Interviewer: How does an antibody grip a surface where greasy side chains and exposed backbone lie beside charged helix residues? That is the problem at this site on NADH-quinone oxidoreductase subunit F.

The target is: MKIKVCIGSACHVKGSRRVVEGLQYQIAERKLKDKINLGGVFCMGRCEEGVCVTVDDKFYSVAPDKVKEFFETEVLPLVK

The starting Fv is: VH: EVKLVESEGGLVQPGSSMKFSCTASGFTFDDSIMAWVRQVPGKGLEWVANILWTEDVTDYLDSLKSRFIISRDNAKNILYLQMSSLKSEDTATYYCARAANDGDMDYWGQGTTLTVSS VL: DIVMTQSQKFMSTSVGDRVSVTCKASQNIRNALAWYQQKPGQSPKALIYSASNRVSGVPDRFTGSGSGTDFTLTINNVQSEDLAYFCQQFKNYPMTFGGGTKLEIK

A model of the two together, with the target as the first chain:
């Protein structure tokens, strides 16, 4: 599974660092480092209320304070 | 003033390992996106890897992913590149670079040369 | 992978000339393009980001233009130190560079 977080200028202002660190914490907490590859990208082309994130190319908008909820609802069910 | 200084290069045999370091100053290192870019003699620039401000979020050129490891020490302001199972095609000048959030490499070190020769 | 093509490897010019260096992407990269200058014995230096924005401290004789697949770096008032120029895309991994264009000053 591959998760990419937008780290471009627009998403940086919206808190992409908090999203990355929150996902990193959730992956480590559940010992999923060998199943989930977390990376950053500079250009996703969409700027909404949250930070742009993809999970295996599916697009999501994730608020920095909603990372745990996002991980539990959209990521965990897809881990094999 | 932003300053990036790579460790000394070298001549090694195929199959060897090598580790480069890059000491950073003049900016907040633990807020930075860091990269390695290499320049192959007679060819050009090739992106090797990125690492985010955290120590575990990395992206690699797929052909190098099994042999190269980018890492950083945010307490010491040092970026690393660990290279293993070196091949002659890894001969290049390796640049430590800082990536801007707009995706350009806005600061480059002076480069360090690796030669892999039998 | 996105292939970046600089069709002219060498360009002859003179001090004071206006030259255009071109770069073509193998697929649409919007404006996710940077330009670099490299002088002999030196590391690359960023000139342009996001296709058209000058990096702080870069002279206004350097102008970036284009979007999508076709991009141009225009250099006005060419000087004797202007030697090699590379484009780079950052739309998708792997990030890729053009092969470079060297100016030969007469």
């Amino acid at each position: 599974m591959k998760i990419k977080v937008c780290i471009g200028s627009a998403c940086h202002v919206k808190g992409s660092r908090r999203v990355v660190e929150g996902l990193q914490y959730q992956i480590a907490e559940r010992k999923l480092k060998d199943k989930i590859n977390l990376g950053g990208v500079f250009c996703m082309g969409r700027c909404e209320e949250g930070v742009c994130v993809t999970v295996d190319d599916k697009f999501y908008s994730v608020a920095p304070d909603k990372v745990k909820e996002f991980f539990e609802t959209e990521v965990l069910p897809l881990v094999k | 003033e932003v300053k990036l200084v790579e460790s000394e290069g070298g001549l090694v045999q195929p199959g060897s390992s090598m580790k480069f370091s890059c000491t950073a100053s003049g900016f907040t290192f633990d807020d930075s996106i860091m990269a390695w870019v290499r320049q192959v003699p007679g060819k050009g620039l090739e992106w090797v890897a990125n690492i985010l401000w955290t120590e575990d979020v990395t992206d690699y050129l797929d052909s190098l992913k099994s042999r190269f490891i980018i890492s950083r020490d945010n307490a010491k302001n040092i970026l690393y590149l660990q290279m293993s199972s070196l091949k002659s095609e890894d001969t290049a000048t390796y640049y430590c670079a800082r990536a801007a959030n707009d995706g350009d490499m806005d600061y480059w070190g002076q480069g360090t040369t690796l030669t892999v020769s039998s | 992978d996105i292939v970046m093509t600089q069709s002219q490897k060498f360009m002859s010019t003179s001090v004071g000339d206006r030259v255009s260096v071109t770069c073509k992407a193998s697929q649409n990269i919007r404006n996710a393009l940077a330009w670099y200058q490299q002088k002999p014995g030196q590391s690359p230096k960023a000139l342009i980001y996001s296709a058209s924005n000058r990096v702080s401290g870069v002279p206004d004789r350097f102008t970036g233009s284009g979007s999508g697949t076709d991009f141009t770096l225009t250099i006005n008032n060419v000087q004797s130190e202007d030697l090699a120029y590379f484009c780079q895309q950052f739309k998708n991994y792997p990030m890729t560079f053009g092969g470079g264009t060297k100016l030969e000053i007469k």

Designer: It has to cover the hydrophobic patch while giving nearby polar groups partners. Every structure and binding outcome here is computed, with nothing measured. Numbering runs sequentially along each chain, and binder residues are marked VH or VL.

Interviewer: How would binding shift with VH D59->L + VL Y93->W?

Designer: It would likely weaken. In the parent, our best design so far, both residues hydrogen-bond to the backbone of target G40. Leucine cannot make that side-chain bond, but the mutant has no reliable modelled placement, and neither substitution can be blamed alone.

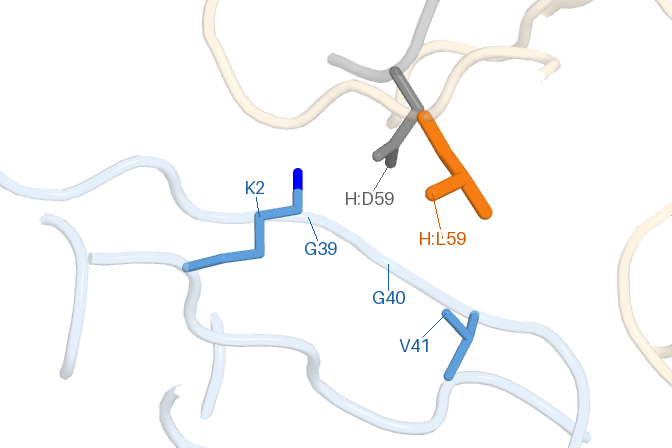
VH D59->L is shown near target K2, G39, G40 and V41, with the old side chain gray, the new one orange and target residues blue. These views use one predicted model apiece and draw its polar contacts as dashes; the discussion ignores those that don't recur across predictions.

Interviewer: Does the VH G103->F mutant hold on as well as the parent?

Designer: No, it is predicted to hold less well. This CDR-H3 glycine only grazes target F42. Phenylalanine packs against target I7 and F42, but VH I33 loses both contacts, suggesting that the ring competes for occupied space.

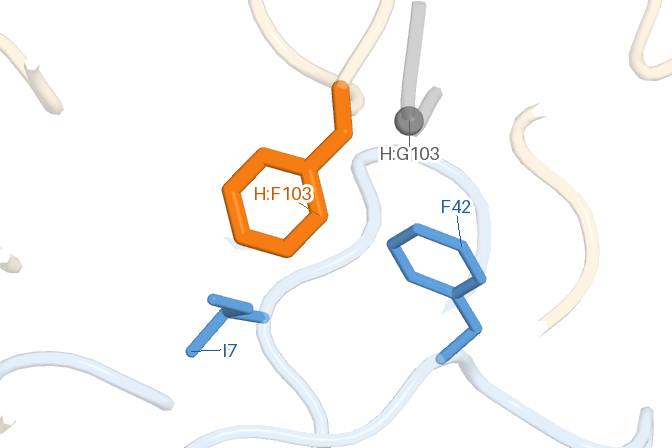
VH G103->F is shown with target I7 and F42.

Interviewer: What happens when the binder carries VH D56->E?

Designer: Binding probably stays level. Either acid in CDR-H2 hydrogen-bonds to target Q24 and forms a salt bridge with K33, so the extra length seems to add nothing. The parent stays.

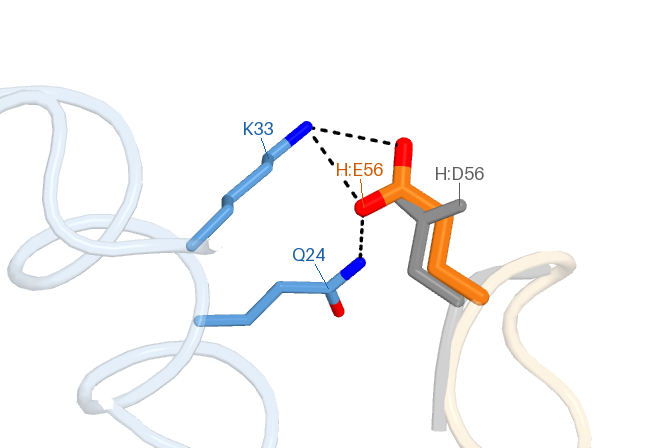
VH D56->E is shown with target Q24 and K33.

Interviewer: Should VL Y93->T count as a gain?

Designer: No, it is predicted to lose binding strength. The CDR-L3 tyrosine lies against target G40 and V41 and bonds to the G40 backbone. Threonine, apparently too short, makes no lasting contact, and VH D59 and N101 also lose their bonds to the target backbone.

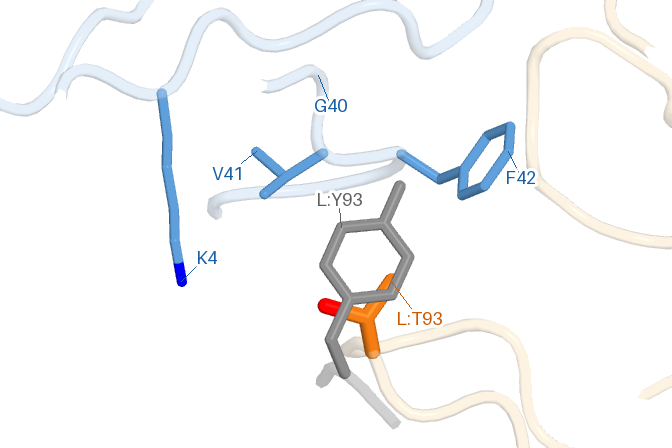
VL Y93->T is shown with target K4, G40, V41 and F42.

Interviewer: Tell me if VH T58->V compromises binding.

Designer: No, modelled binding is intact, though the substitution is not kept. Both residues merely brush the target strand around L38. A new contact between VL A32 and target C43 brings no evident benefit.

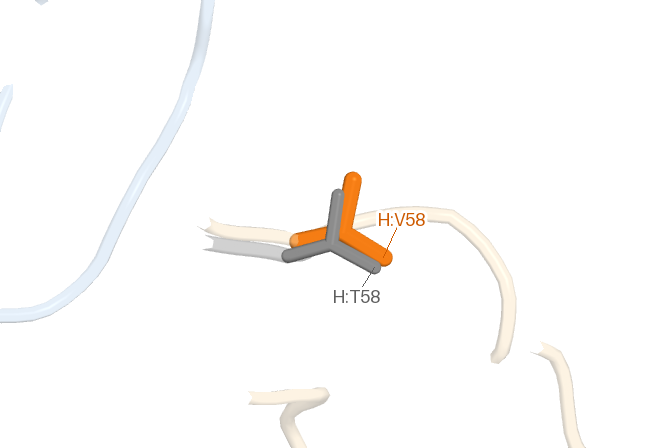
VH T58->V is shown with no target residue close enough to draw.

Interviewer: Does binding survive VH D30->E + VH T54->S?

Designer: Yes, it is predicted to be about the same, so the parent stays. VH position 30 loses its backbone bond to target R17. Serine trades threonine's packing against target E21 and Q24 for a hydrogen bond to Q24, while VH D56 loses its own. These polar contacts seem adaptable.

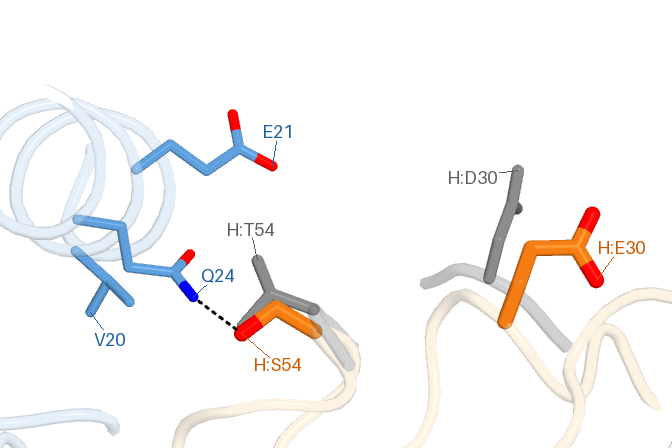
VH T54->S + VH D30->E is shown with target V20, E21 and Q24.

Interviewer: How would binding shift with VH W53->S?

Designer: It would likely weaken greatly. The CDR-H2 tryptophan spans target I7, R17 and V20, and the mutant cannot be placed with confidence. Small, polar serine presumably cannot replace that broad nonpolar cover.

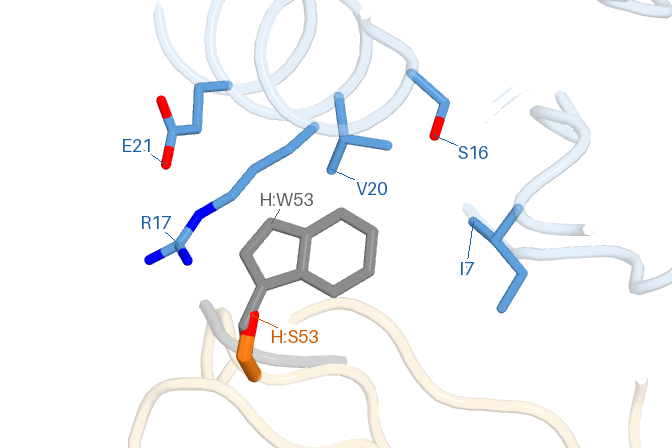
VH W53->S is shown with target I7, S16, R17, V20 and E21.

Interviewer: Does VH L52->T + VH W53->I hold on as well as before?

Designer: No, its predicted hold is far poorer, with no trustworthy binding geometry. The parent's leucine contacts target I7 and V20 beside the tryptophan. Isoleucine is still hydrophobic, so size and shape may matter too, although the two substitutions cannot be separated.

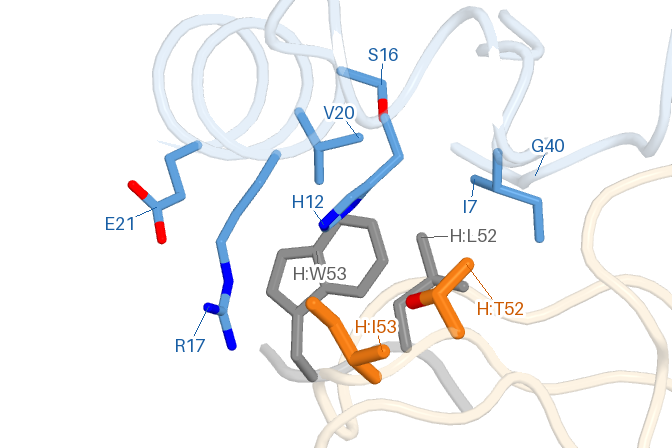
VH L52->T + VH W53->I is shown with target residues including I7, R17 and V20.

Interviewer: What happens with VH I33->L + VL F90->Y?

Designer: Binding probably deteriorates. Leucine in CDR-H1 preserves the contacts with target I7 and F42, but tyrosine in CDR-L3 largely gives up phenylalanine's contact with F42. VH N101 also loses its bonds to the target backbone. The added hydroxyl may suit this greasy patch poorly, but neither substitution is tested alone.

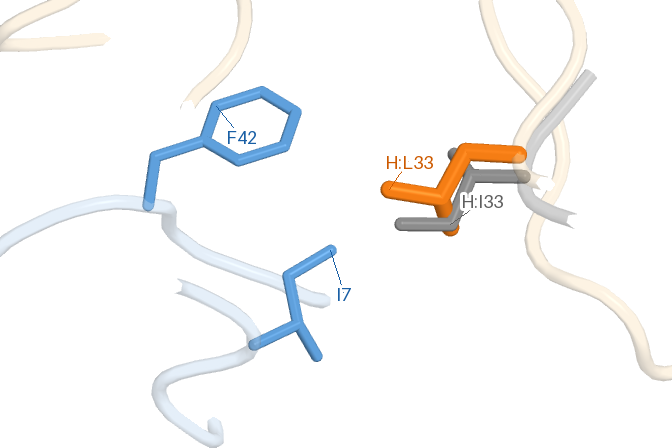
VH I33->L is shown with target I7 and F42.

Interviewer: Should VH V57->A + VH N101->H count as a gain?

Designer: Yes, it gains predicted binding and becomes the parent. Histidine in CDR-H3 keeps asparagine's bonds to the backbone of target I7 and S9, and adds a hydrogen bond to target H12. Alanine retains contact with target L38 but not G39, while VH T58 gains a backbone-to-backbone bond with L38. A smaller side chain may let CDR-H2 approach the strand, but either substitution could supply the gain.

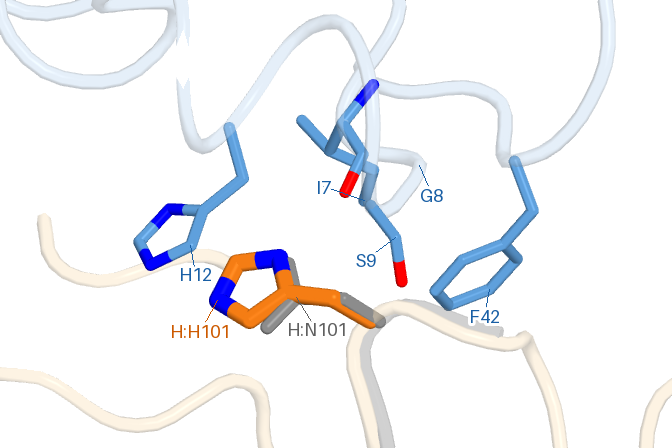
VH N101->H is shown with target I7, G8, S9, H12 and F42.

Interviewer: Tell me if VH D56->G + VH D104->Y compromises binding.

Designer: It doesn't; binding is predicted to strengthen, and both are carried forward. Glycine gives up the salt bridge to target K33 and the bond to Q24, while the backbone of VH E55 now bonds to Q24. Glycine's flexibility may let the loop resettle. Neither residue at VH 104 touches the target consistently, so the contacts leave the credit unresolved.

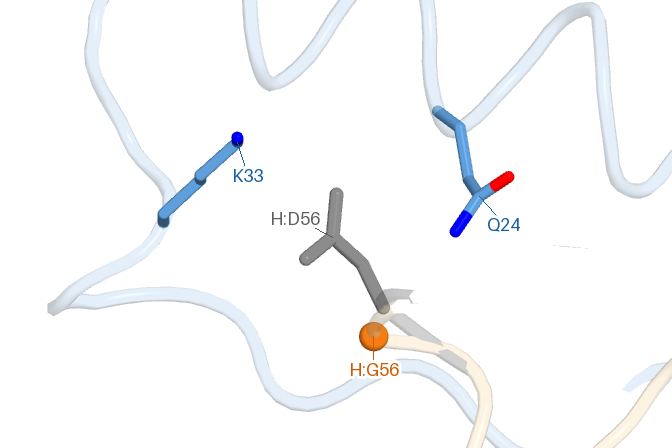
VH D56->G is shown with target Q24 and K33.

Interviewer: Does binding survive VH I33->Q intact?

Designer: No, it is expected to weaken sharply. Glutamine keeps isoleucine's contact with target I7 but loses F42. VL F90 also leaves F42, and VH H101 loses its bonds to the target backbone. A polar amide in this hydrophobic cluster plausibly unsettles its neighbours.

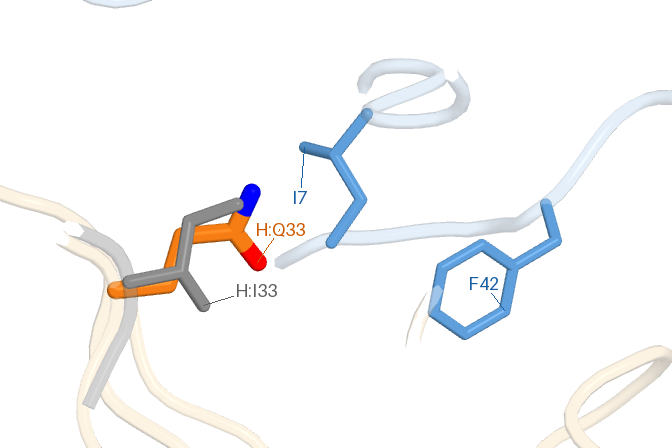
VH I33->Q is shown with target I7 and F42.

Interviewer: How would binding shift with VH E55->S?

Designer: It would probably not shift, and glutamate stays. The backbone bond to target Q24 disappears, as does the contact of VH T54 with target E21, suggesting that neither is essential.

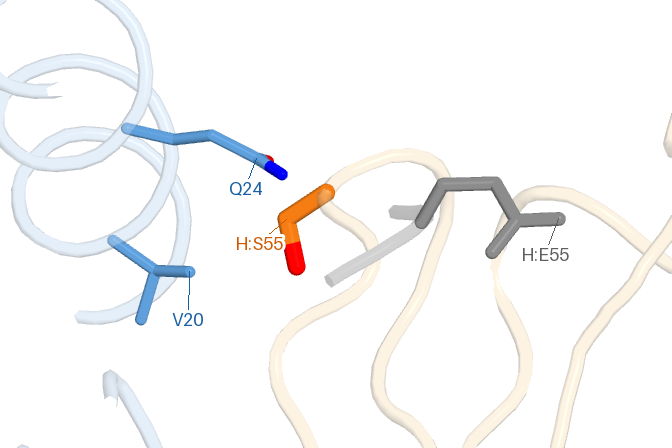
VH E55->S is shown with target V20 and Q24, the old binder laid onto the new pose.

Interviewer: Does VH A99->L hold on as well as the parent?

Designer: Yes, and even better by prediction, so it becomes the parent. Alanine grazes target F42, and leucine only skims I7 and F42, so direct contact hardly explains the gain. Elsewhere, VL R30 bonds to the backbone of target M44, the VH T58 backbone bonds to target K2, and VH H101 packs against target S9. Some packing is lost, including VH I33 on target F42 and VH W53 on target I7. The larger residue may reseat the interface.

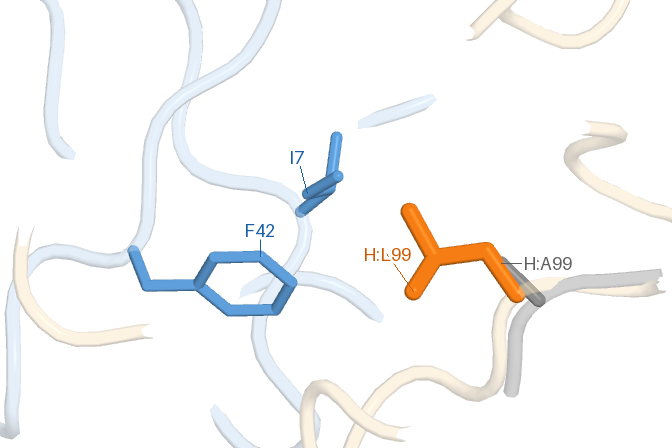
VH A99->L is shown with target I7 and F42.

Interviewer: What happens with VH T58->Q + VH G103->M?

Designer: Binding probably deteriorates. Glutamine preserves threonine's backbone bonds to target K2 and L38. Methionine packs against target I7 and F42, which glycine does not, while VL Y93 loses target V41. The earlier phenylalanine makes bulk at VH 103 the likelier cause, though this pair cannot prove it.

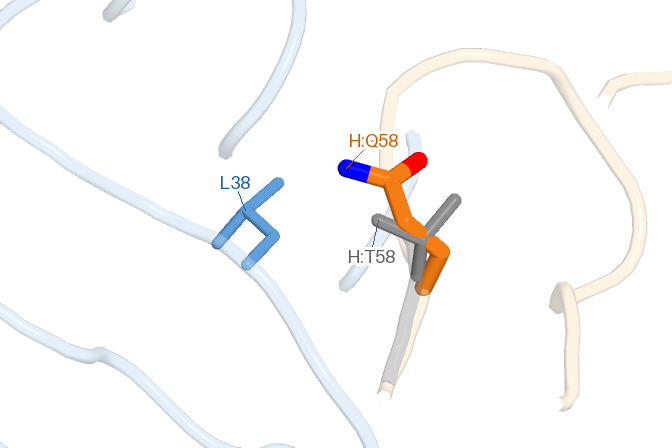
VH T58->Q is shown with target L38.

Interviewer: Which design comes out best?

Designer: The one carrying VH D56->G + V57->A + A99->L + N101->H + D104->Y. It is predicted to bind far better than the start, with a confidently modelled interface.

Its sequence is: VH: EVKLVESEGGLVQPGSSMKFSCTASGFTFDDSIMAWVRQVPGKGLEWVANILWTEGATDYLDSLKSRFIISRDNAKNILYLQMSSLKSEDTATYYCARLAHDGYMDYWGQGTTLTVSS VL: DIVMTQSQKFMSTSVGDRVSVTCKASQNIRNALAWYQQKPGQSPKALIYSASNRVSGVPDRFTGSGSGTDFTLTINNVQSEDLAYFCQQFKNYPMTFGGGTKLEIK

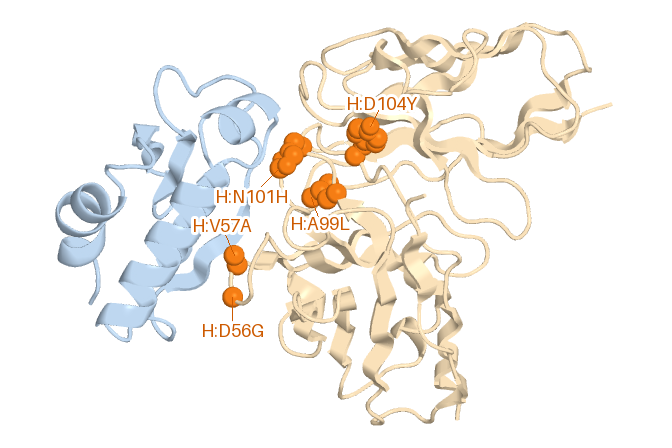
The whole final complex is shown with the target pale blue, the binder pale orange and side chains that differ from the start as orange spheres.

Interviewer: So what does this target want from a binder?

Designer: The predictions favor hydrophobic cover over target I7, V20 and F42, from aliphatic VH I33 and L52 and aromatic VH W53 and VL F90, with VL Y93 lying along target G40 to F42. Around that, they favor hydrogen bonds to exposed target backbone, from VH H101, T58 and D59 and VL R30, while acidic VH D31 pairs with target R17.

They also favor leucine at VH 99. Small residues at VH 56 and 57, histidine at 101 and tyrosine at 104 are supported only as parts of pairs. Polar contacts near target Q24 tolerate change. The predictions argue against shrinking VH W53 or VL Y93, making VH I33 polar, or putting a bulky side chain at VH G103, even when it adds contacts.